Biochemist: The target is a flavin reductase domain-containing protein from Pseudomonadota: MSTPVTSQEFRGALALLTGAVTLITTDGPAGRAGFTASAVCSVSDDPPTVLVCMRSAAPSNPLFRRNAVLCVNVLTPAQRPLAAAFADPQLGQTQRFTHGLWDTLSSGAPALHDALINLDCQVVDTHVIGTHDVCICRVQGVRVRPEDEALAYFNRAYHHLSADSRLT

The starting design is a 78-residue minibinder: STAEELLGMSPEEREEEIRRMAALFEDSDSAEAAEAGRQILEFLARLAEQKGLSEDEYYRAFAEADDDYLGVFRNIMS

The two are predicted to dock like this:
Amino acid sequence: MSTPVTSQEFRGALALLTGAVTLITTDGPAGRAGFTASAVCSVSDDPPTVLVCMRSAAPSNPLFRRNAVLCVNVLTPAQRPLAAAFADPQLGQTQRFTHGLWDTLSSGAPALHDALINLDCQVVDTHVIGTHDVCICRVQGVRVRPEDEALAYFNRAYHHLSADSRLT
Amino acid sequence: STAEELLGMSPEEREEEIRRMAALFEDSDSAEAAEAGRQILEFLARLAEQKGLSEDEYYRAFAEADDDYLGVFRNIMS
């Protein structure tokens, strides 16, 4: 006796799926935009490829589609306020980018200077699935900060991963 | 459809309806919220076509709106 999984059941389960916290950013002919995301996944190491999910109906989605470039900015625990700002629906794109220090790699997408990782990407394909776009992103540039601290999201809360949280 | 209903409204009625639908979109990731957003985008695309905006003008309306559906609407109408 199967019943459909409800949205509430699904969201409850996915809250327990631990993820890195990122800012997804773009700039180009259609302008600058960014948002906070944890729906980022490695797809292939050859060619180097990630996927990024974003809401299809977000007002910033057309900018991402037109620009066809994005940067994945993986955050440190110290950058939790940036994660909050880029998730705040009351902050417009202009106000969001007053937070943090931004440069670029080769694509022109904003790259957070102090991020744990910057993945500079060309969007090579997009698939609409339900309420979201799955963007297939070819990684053309990588910058890493030599730190061993990470910001994680688990059970609807932010967590600090560091040497002190190591289990071995 | 909700996009067709919006096209039949006065500008003042459109602003109020867009504001309500945008708030619903911002409130959750539900299918209902996503549908509200989809209907606003369909309406904006059809309005821009009716106004004769070029593709560049259409994307500029979004770029200048600072992540705000009402801003996009106002930019298309101006």
């Amino acid at each position: 006796m199967s019943t459909p999984v409800t949205s509430q059941e699904f969201r409850g389960a996915l809250a327990l799926l631990t993820g890195a916290v990122t800012l997804i950013t773009t700039d180009g002919p259609a302008g600058r935009a960014g948002f906070t995301a944890s729906a980022v996944c490695s797809v292939s190491d050859d060619p180097p490829t990630v996927l990024v999910c974003m809401r299809s109906a977000a007002p910033s989605n057309p900018l991402f589609r037109r620009n066809a470039v994005l940067c994945v900015n993986v955050l440190t625990p110290a950058q939790r306020p940036l994660a909050a700002a880029f998730a705040d629906p009351q902050l417009g794109q202009t106000q969001r980018f007053t937070h943090g220090l931004w440069d670029t790699l080769s694509s022109g997408a904003p790259a957070l200077h102090d991020a744990l990782i910057n993945l500079d990407c060309q969007v090579v394909d997009t698939h609409v699935i339900g309420t979201h776009d799955v963007c297939i992103c070819r990684v053309q540039g990588v910058r890493v900060r030599p730190e061993d601290e990470a910001l994680a999201y688990f059970n609807r809360a932010y967590h600090h991963l560091s040497a002190d949280s190591r289990l071995t | 459809s909700t996009a067709e209903e919006l096209l039949g409204m006065s500008p003042e009625e459109r602003e109020e309806e867009i504001r309500r639908m945008a708030a619903l979109f911002e409130d959750s990731d539900s299918a209902e919220a996503a549908e509200a957003g989809r209907q606003i985008l369909e309406f904006l695309a059809r309005l821009a076509e009716q106004k004769g905006l070029s593709e560049d003008e259409y994307y500029r309306a979004f770029a200048e709106a600072d992540d705000d559906y009402l801003g996009v609407f106002r930019n298309i109408m101006s």

How does it sit?

Structural biologist: Every structure and outcome here is computed, and no binding has been measured. Binder residues Phe25, Ser28 and Asp29 gather around target Arg55, while Tyr59 and Phe62, on the binder's fourth helix, rest against target Pro62. The following binder loop reaches target Pro59 and Gly92 through Thr94.

Biochemist: The first round is S28D/A34N. Ser28 has a backbone hydrogen bond to target Arg55, and Ala34, on the third helix, touches target Thr131. What's the verdict?

Structural biologist: Predicted to be beneficial, so this becomes the current lead. Asp28 keeps the backbone bond, while Asn34 retains Thr131 and adds a hydrogen bond to Arg55. Polar partners probably suit that arginine, though neither substitution is tested alone.

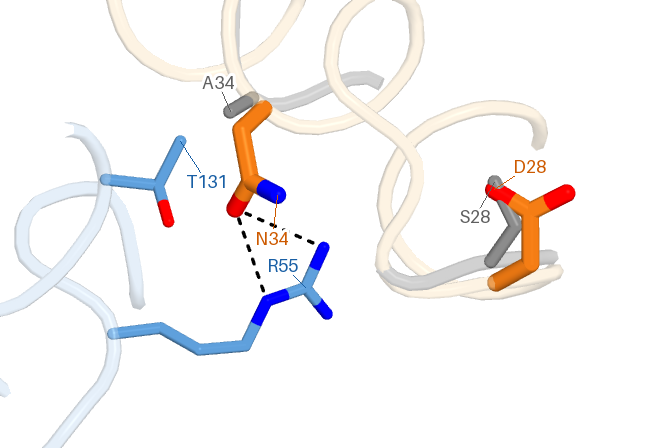
S28D/A34N beside target Arg55 and Thr131, with old side chains gray, new ones orange and target residues blue. Each close-up shows one of several predicted models, with close polar atoms joined by dashes; only those that persist from model to model count as bonds in the text.

Biochemist: Phe25, on the second helix, lies against target Arg55, Ala57 and Ala58. Is F25E worse at binding than the current lead?

Structural biologist: Yes, far worse in the prediction, with no reliable placement. A charged carboxylate is probably a poor replacement for a ring covering small nonpolar residues.

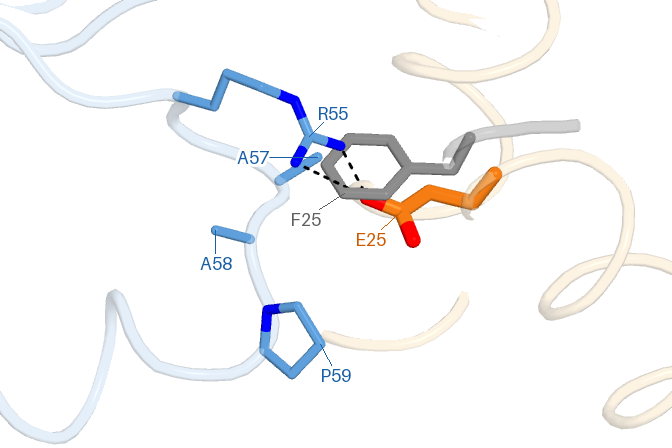
F25E with target Arg55, Ala57, Ala58 and Pro59.

Biochemist: Asp28 bonds to target Arg55, while loop residue Tyr69 touches target Pro59 and bonds to the backbone of target Ala57. Can D28E/Y69V be regarded as beneficial?

Structural biologist: No, it is predicted to be highly detrimental, leaving the pose uncertain. Valine lacks tyrosine's reach and hydroxyl, which may matter, but D28E could contribute.

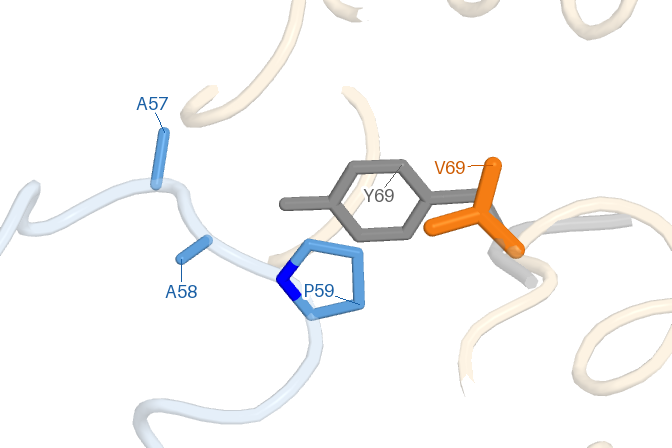
Y69V with target Ala57, Ala58 and Pro59.

Biochemist: Asp68, in the same binder loop, only grazes target Pro59. Can you tell me whether D68Q improves or worsens binding?

Structural biologist: It improves predicted binding and is carried forward. Gln68 just brushes target Pro59 and Pro89, so the contacts don't explain the gain.

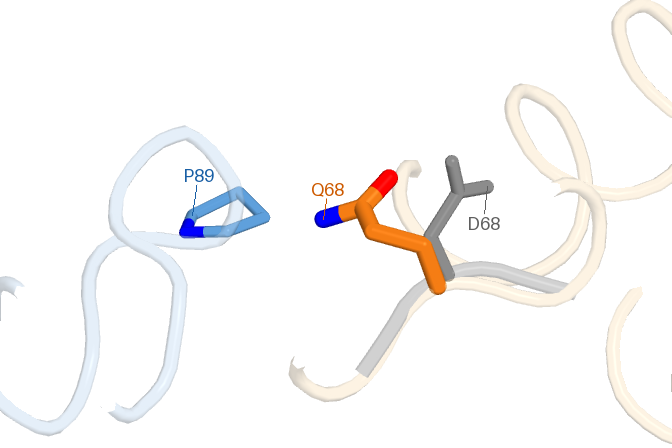
D68Q beside target Pro89.

Biochemist: Asn34 bonds to target Arg55 and touches Thr131. Does N34E weaken or strengthen binding?

Structural biologist: It weakens modelled binding. Glu34 forms a salt bridge with Arg55 and bonds to the target backbone at Ser56 and Ala57, but binder Asp29 loses its own bridge to Arg55. The two acids may compete in this design.

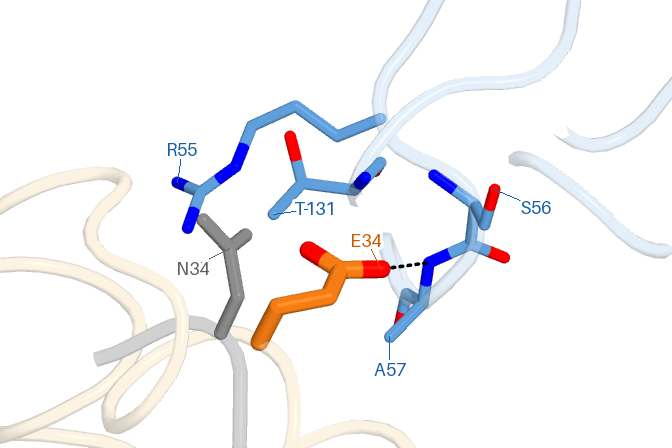
N34E with target Arg55, Ser56, Ala57 and Thr131.

Biochemist: Gly37, on the third helix, skims target Ala57. Loop residue Asp66 touches target Gly92 and bonds to the backbone of Gln93 and Thr94. Your verdict on G37W/D66T?

Structural biologist: Strongly detrimental in the model, with no dependable pose. Tryptophan may crowd the interface, or threonine may lose those bonds.

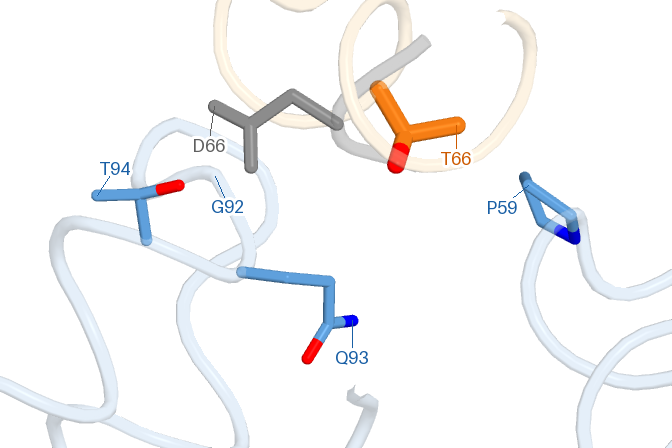
D66T with target Pro59, Gly92, Gln93 and Thr94.

Biochemist: N34M/R38I replaces the asparagine bonded to target Arg55 and a third-helix arginine that grazes target Ala57. Is this variant worse?

Structural biologist: Yes, predicted binding is much worse. Met34 lies against target Arg55 and Thr131 without the hydrogen bond, and Ile38 still hardly reaches Ala57. Binder Asp67 also loses a bond to the backbone of target Ser60. The missing polar contacts may be responsible.

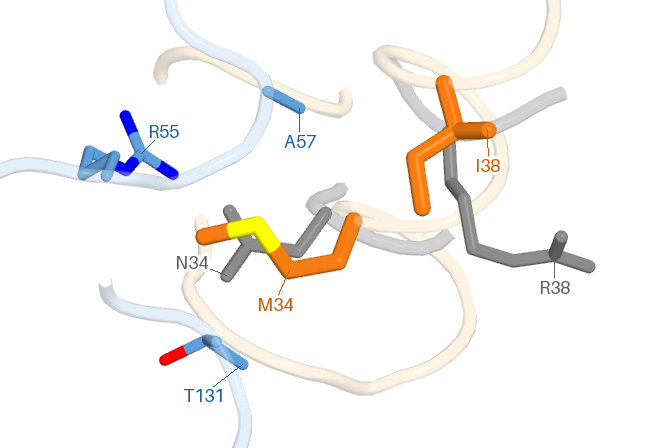
N34M/R38I with target Arg55, Ala57 and Thr131.

Biochemist: N34Q keeps the amide that bonds to target Arg55, on a longer side chain. Can it be considered beneficial?

Structural biologist: No, the computed loss is large. Gln34 touches target Thr131, but neither it nor binder Asp28 bonds to Arg55. The extra carbon seems to misplace the amide.

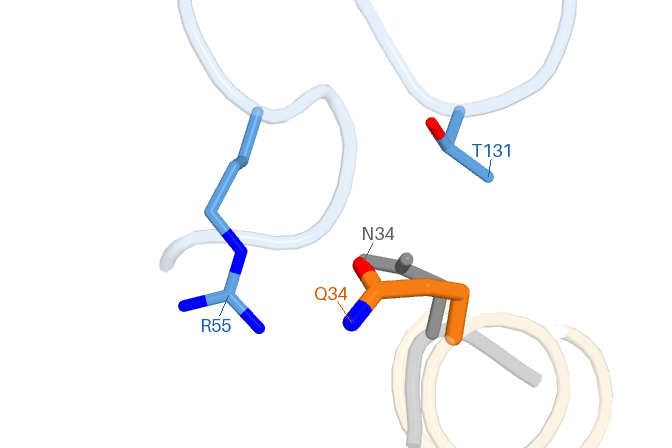
N34Q beside target Arg55 and Thr131.

Biochemist: Glu26, on the second helix, touches target Pro89, and Ala63, on the fourth, touches target Ala30. Does E26Y/A63S improve or worsen binding?

Structural biologist: It improves it in the prediction and becomes the current lead. Tyr26 rests on Pro89, and Ser63 meets target Gly31. Aromatic rings often stack well on proline, though either substitution could account for the gain.

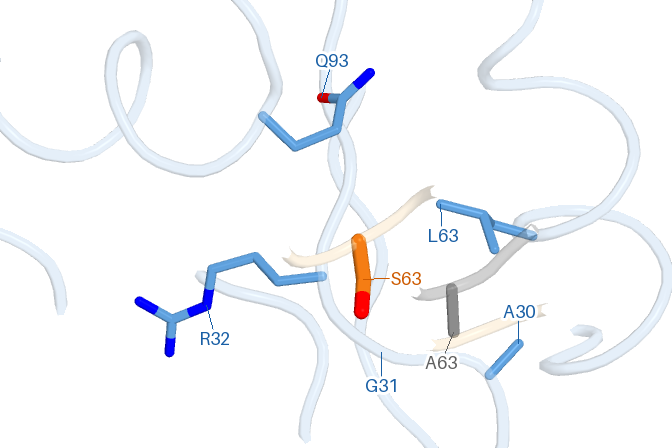
A63S with target Ala30, Gly31, Arg32, Leu63 and Gln93.

Biochemist: Glu17, on the second helix, has no consistent target contact, while Asn34 still meets target Arg55 and Thr131. Does E17Q/N34E weaken or strengthen binding?

Structural biologist: It sharply weakens predicted binding. No trustworthy pose emerges, so contacts cannot tell us why.

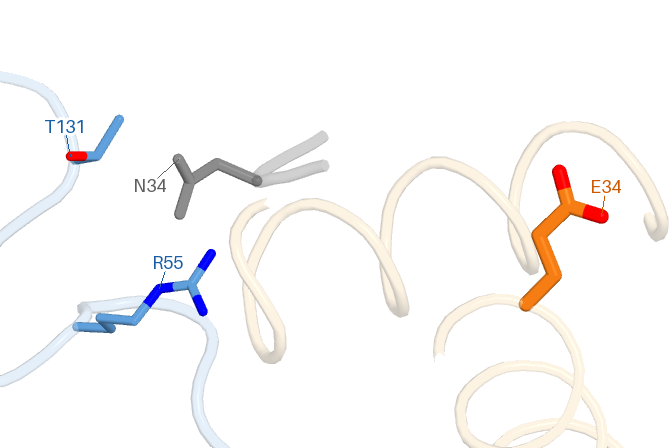
N34E laid onto the earlier pose, beside target Arg55 and Thr131.

Biochemist: Arg38 grazes target Ala57, and Phe62 sits against target Pro59 and Leu63. Verdict on R38K/F62W?

Structural biologist: Very detrimental, by prediction. Both replacements keep those contacts and hydrogen bonds appear elsewhere, but binder Tyr59 leaves target Pro62. The bigger ring may disturb neighboring packing, although the lysine's effect isn't separated out.

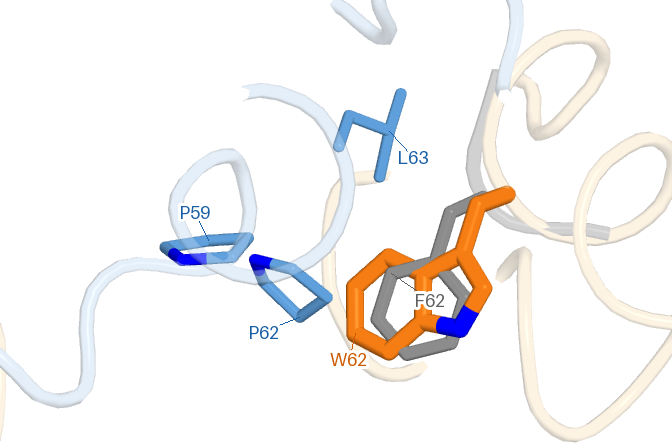
F62W with target Pro59, Pro62 and Leu63.

Biochemist: R14Q/N34E changes a second-helix arginine with no lasting target contact, plus the asparagine at target Arg55. Is it worse than the current lead?

Structural biologist: No, their predicted binding is comparable, and the lead stays. Glu34 again bridges to Arg55 and bonds to the target backbone, while binder Ser63 and Gln68 gain hydrogen bonds. Those gains might offset a cost of glutamate.

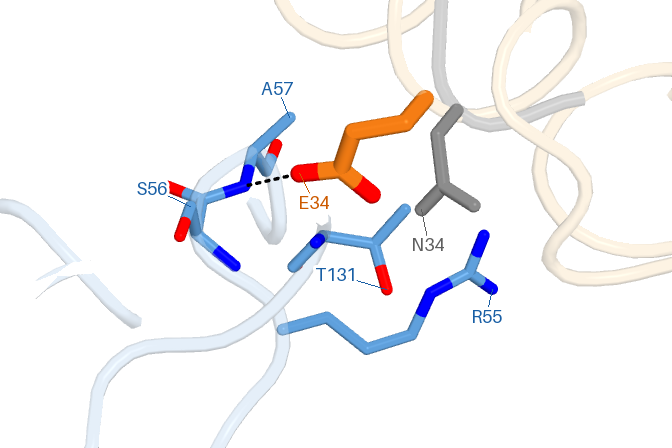
N34E with target Arg55, Ser56, Ala57 and Thr131.

Biochemist: Tyr26 rests on target Pro89. Can Y26F be regarded as beneficial?

Structural biologist: Yes, it is predicted to help, and it joins the current lead. Phe26 touches both target Pro59 and Pro89, while binder Gln68 gains bonds to target Pro89 and Gln93 and contact with Arg96. Dropping the hydroxyl probably lets the ring settle against both prolines.

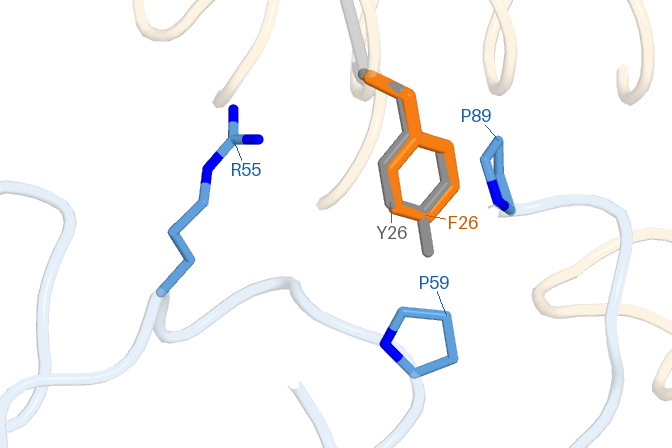
Y26F with target Arg55, Pro59 and Pro89.

Biochemist: F26Y/Q68V restores that hydroxyl and replaces the glutamine bonded to target Pro89, Leu91 and Gln93. Can you tell me whether binding improves or worsens?

Structural biologist: Modelled binding worsens greatly. The pose shifts, neither new residue keeps a stable contact, and binder Asp66 and Asp67 lose interactions too. Valine cannot make glutamine's side-chain bonds, which may compound the return to tyrosine.

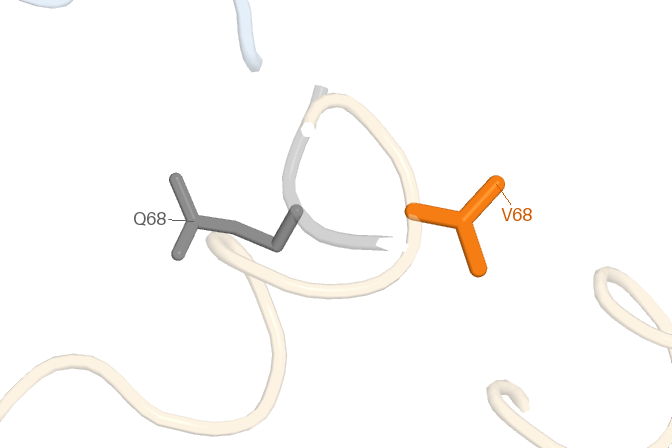
Q68V, with the old binder laid onto the new pose.

Biochemist: Binder Ser30, in a loop, lightly touches target Arg11. Does S30Q weaken or strengthen binding?

Structural biologist: It weakens predicted binding severely, leaving no convincing pose. So faint a contact doesn't explain that; perhaps serine helps shape the loop.

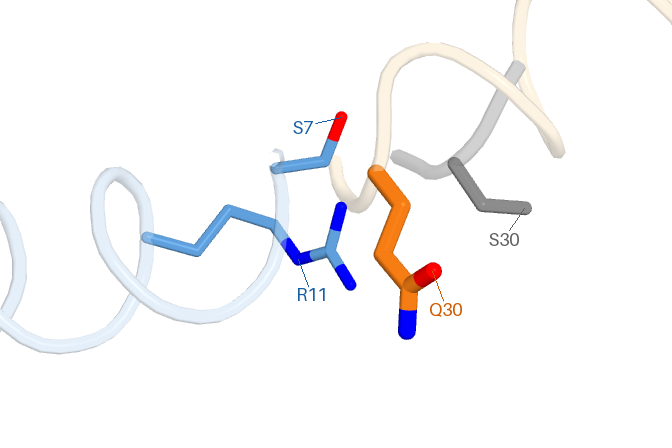
S30Q laid onto the earlier pose, near target Ser7 and Arg11.

Biochemist: Back at Phe25, which covers target Arg55, Ala57 and Ala58, what's the verdict on F25Q?

Structural biologist: Heavily detrimental in the model, with placement uncertain. Neutral glutamine fares like glutamate, suggesting that losing the ring matters beyond any effect of charge.

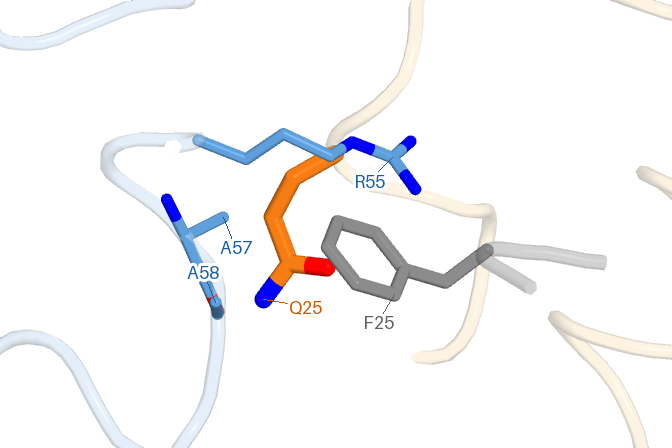
F25Q laid onto the earlier pose, with target Arg55, Ala57 and Ala58.

Biochemist: On the fourth helix, Glu55 now only brushes target Arg66, and Glu64 has no regular target partner. Is E55L/E64R worse at binding?

Structural biologist: Yes, far worse as computed, without a reliable pose. Making this helix more positive may be unfavorable near the target's arginines, but that is conjecture.

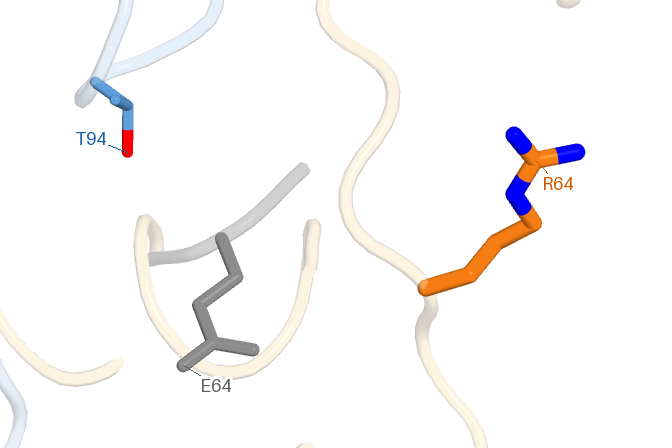
E64R laid onto the earlier pose, near target Thr94.

Biochemist: Ser30 skims target Arg11, and Phe62 nestles against target Pro59, Pro62 and Leu63. Can S30Q/F62V be called beneficial?

Structural biologist: No, predicted binding falls steeply and the pose is unresolved. Valine may underfill that patch, but S30Q alone is already very damaging, so valine's share is unknown.

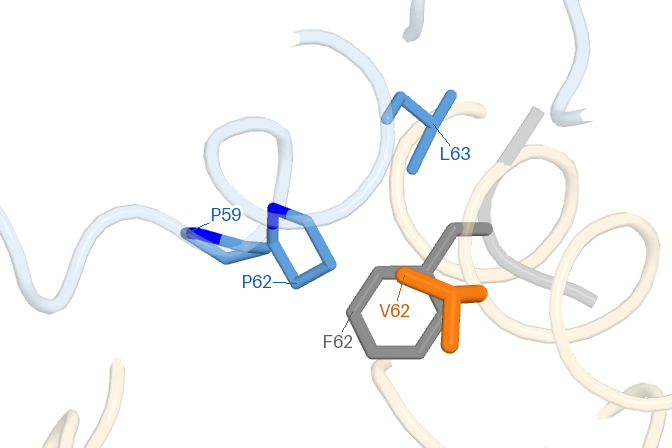
F62V with target Pro59, Pro62 and Leu63.

Biochemist: Which design comes out best?

Structural biologist: The one carrying E26F/S28D/A34N/A63S/D68Q, with a confidently modelled interface and far better predicted binding than the start: STAEELLGMSPEEREEEIRRMAALFFDDDSAEANEAGRQILEFLARLAEQKGLSEDEYYRAFSEADDQYLGVFRNIMS

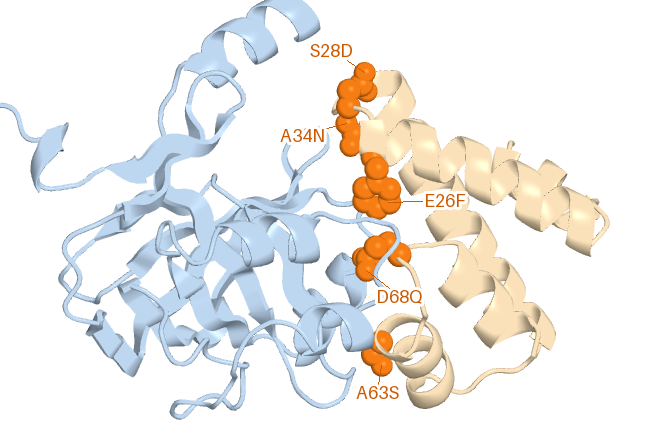
The final complex, with the target pale blue, the binder pale orange and side chains that differ from the start as orange spheres.

Biochemist: So what does this target want from a binder?

Structural biologist: The predictions favor aromatic rings on its nonpolar patches: binder Phe25 over target Ala57 and Ala58, Phe26 against target Pro59 and Pro89, and Tyr59 and Phe62 on target Pro62 and Leu63. They also favor well-placed polar groups, with binder Asp28, Asp29 and Asn34 around target Arg55, Gln68 bonding into the target's Pro89 to Gln93 stretch, and Asp66 and Tyr69 engaging target backbone.

In the binder, they argue against polar replacements for Phe25, glutamine at position 30 and longer side chains at 34. Resizing Phe62, adding bulk at Gly37 and putting branched residues at 66, 68 or 69 also look risky, though that evidence comes only from paired substitutions.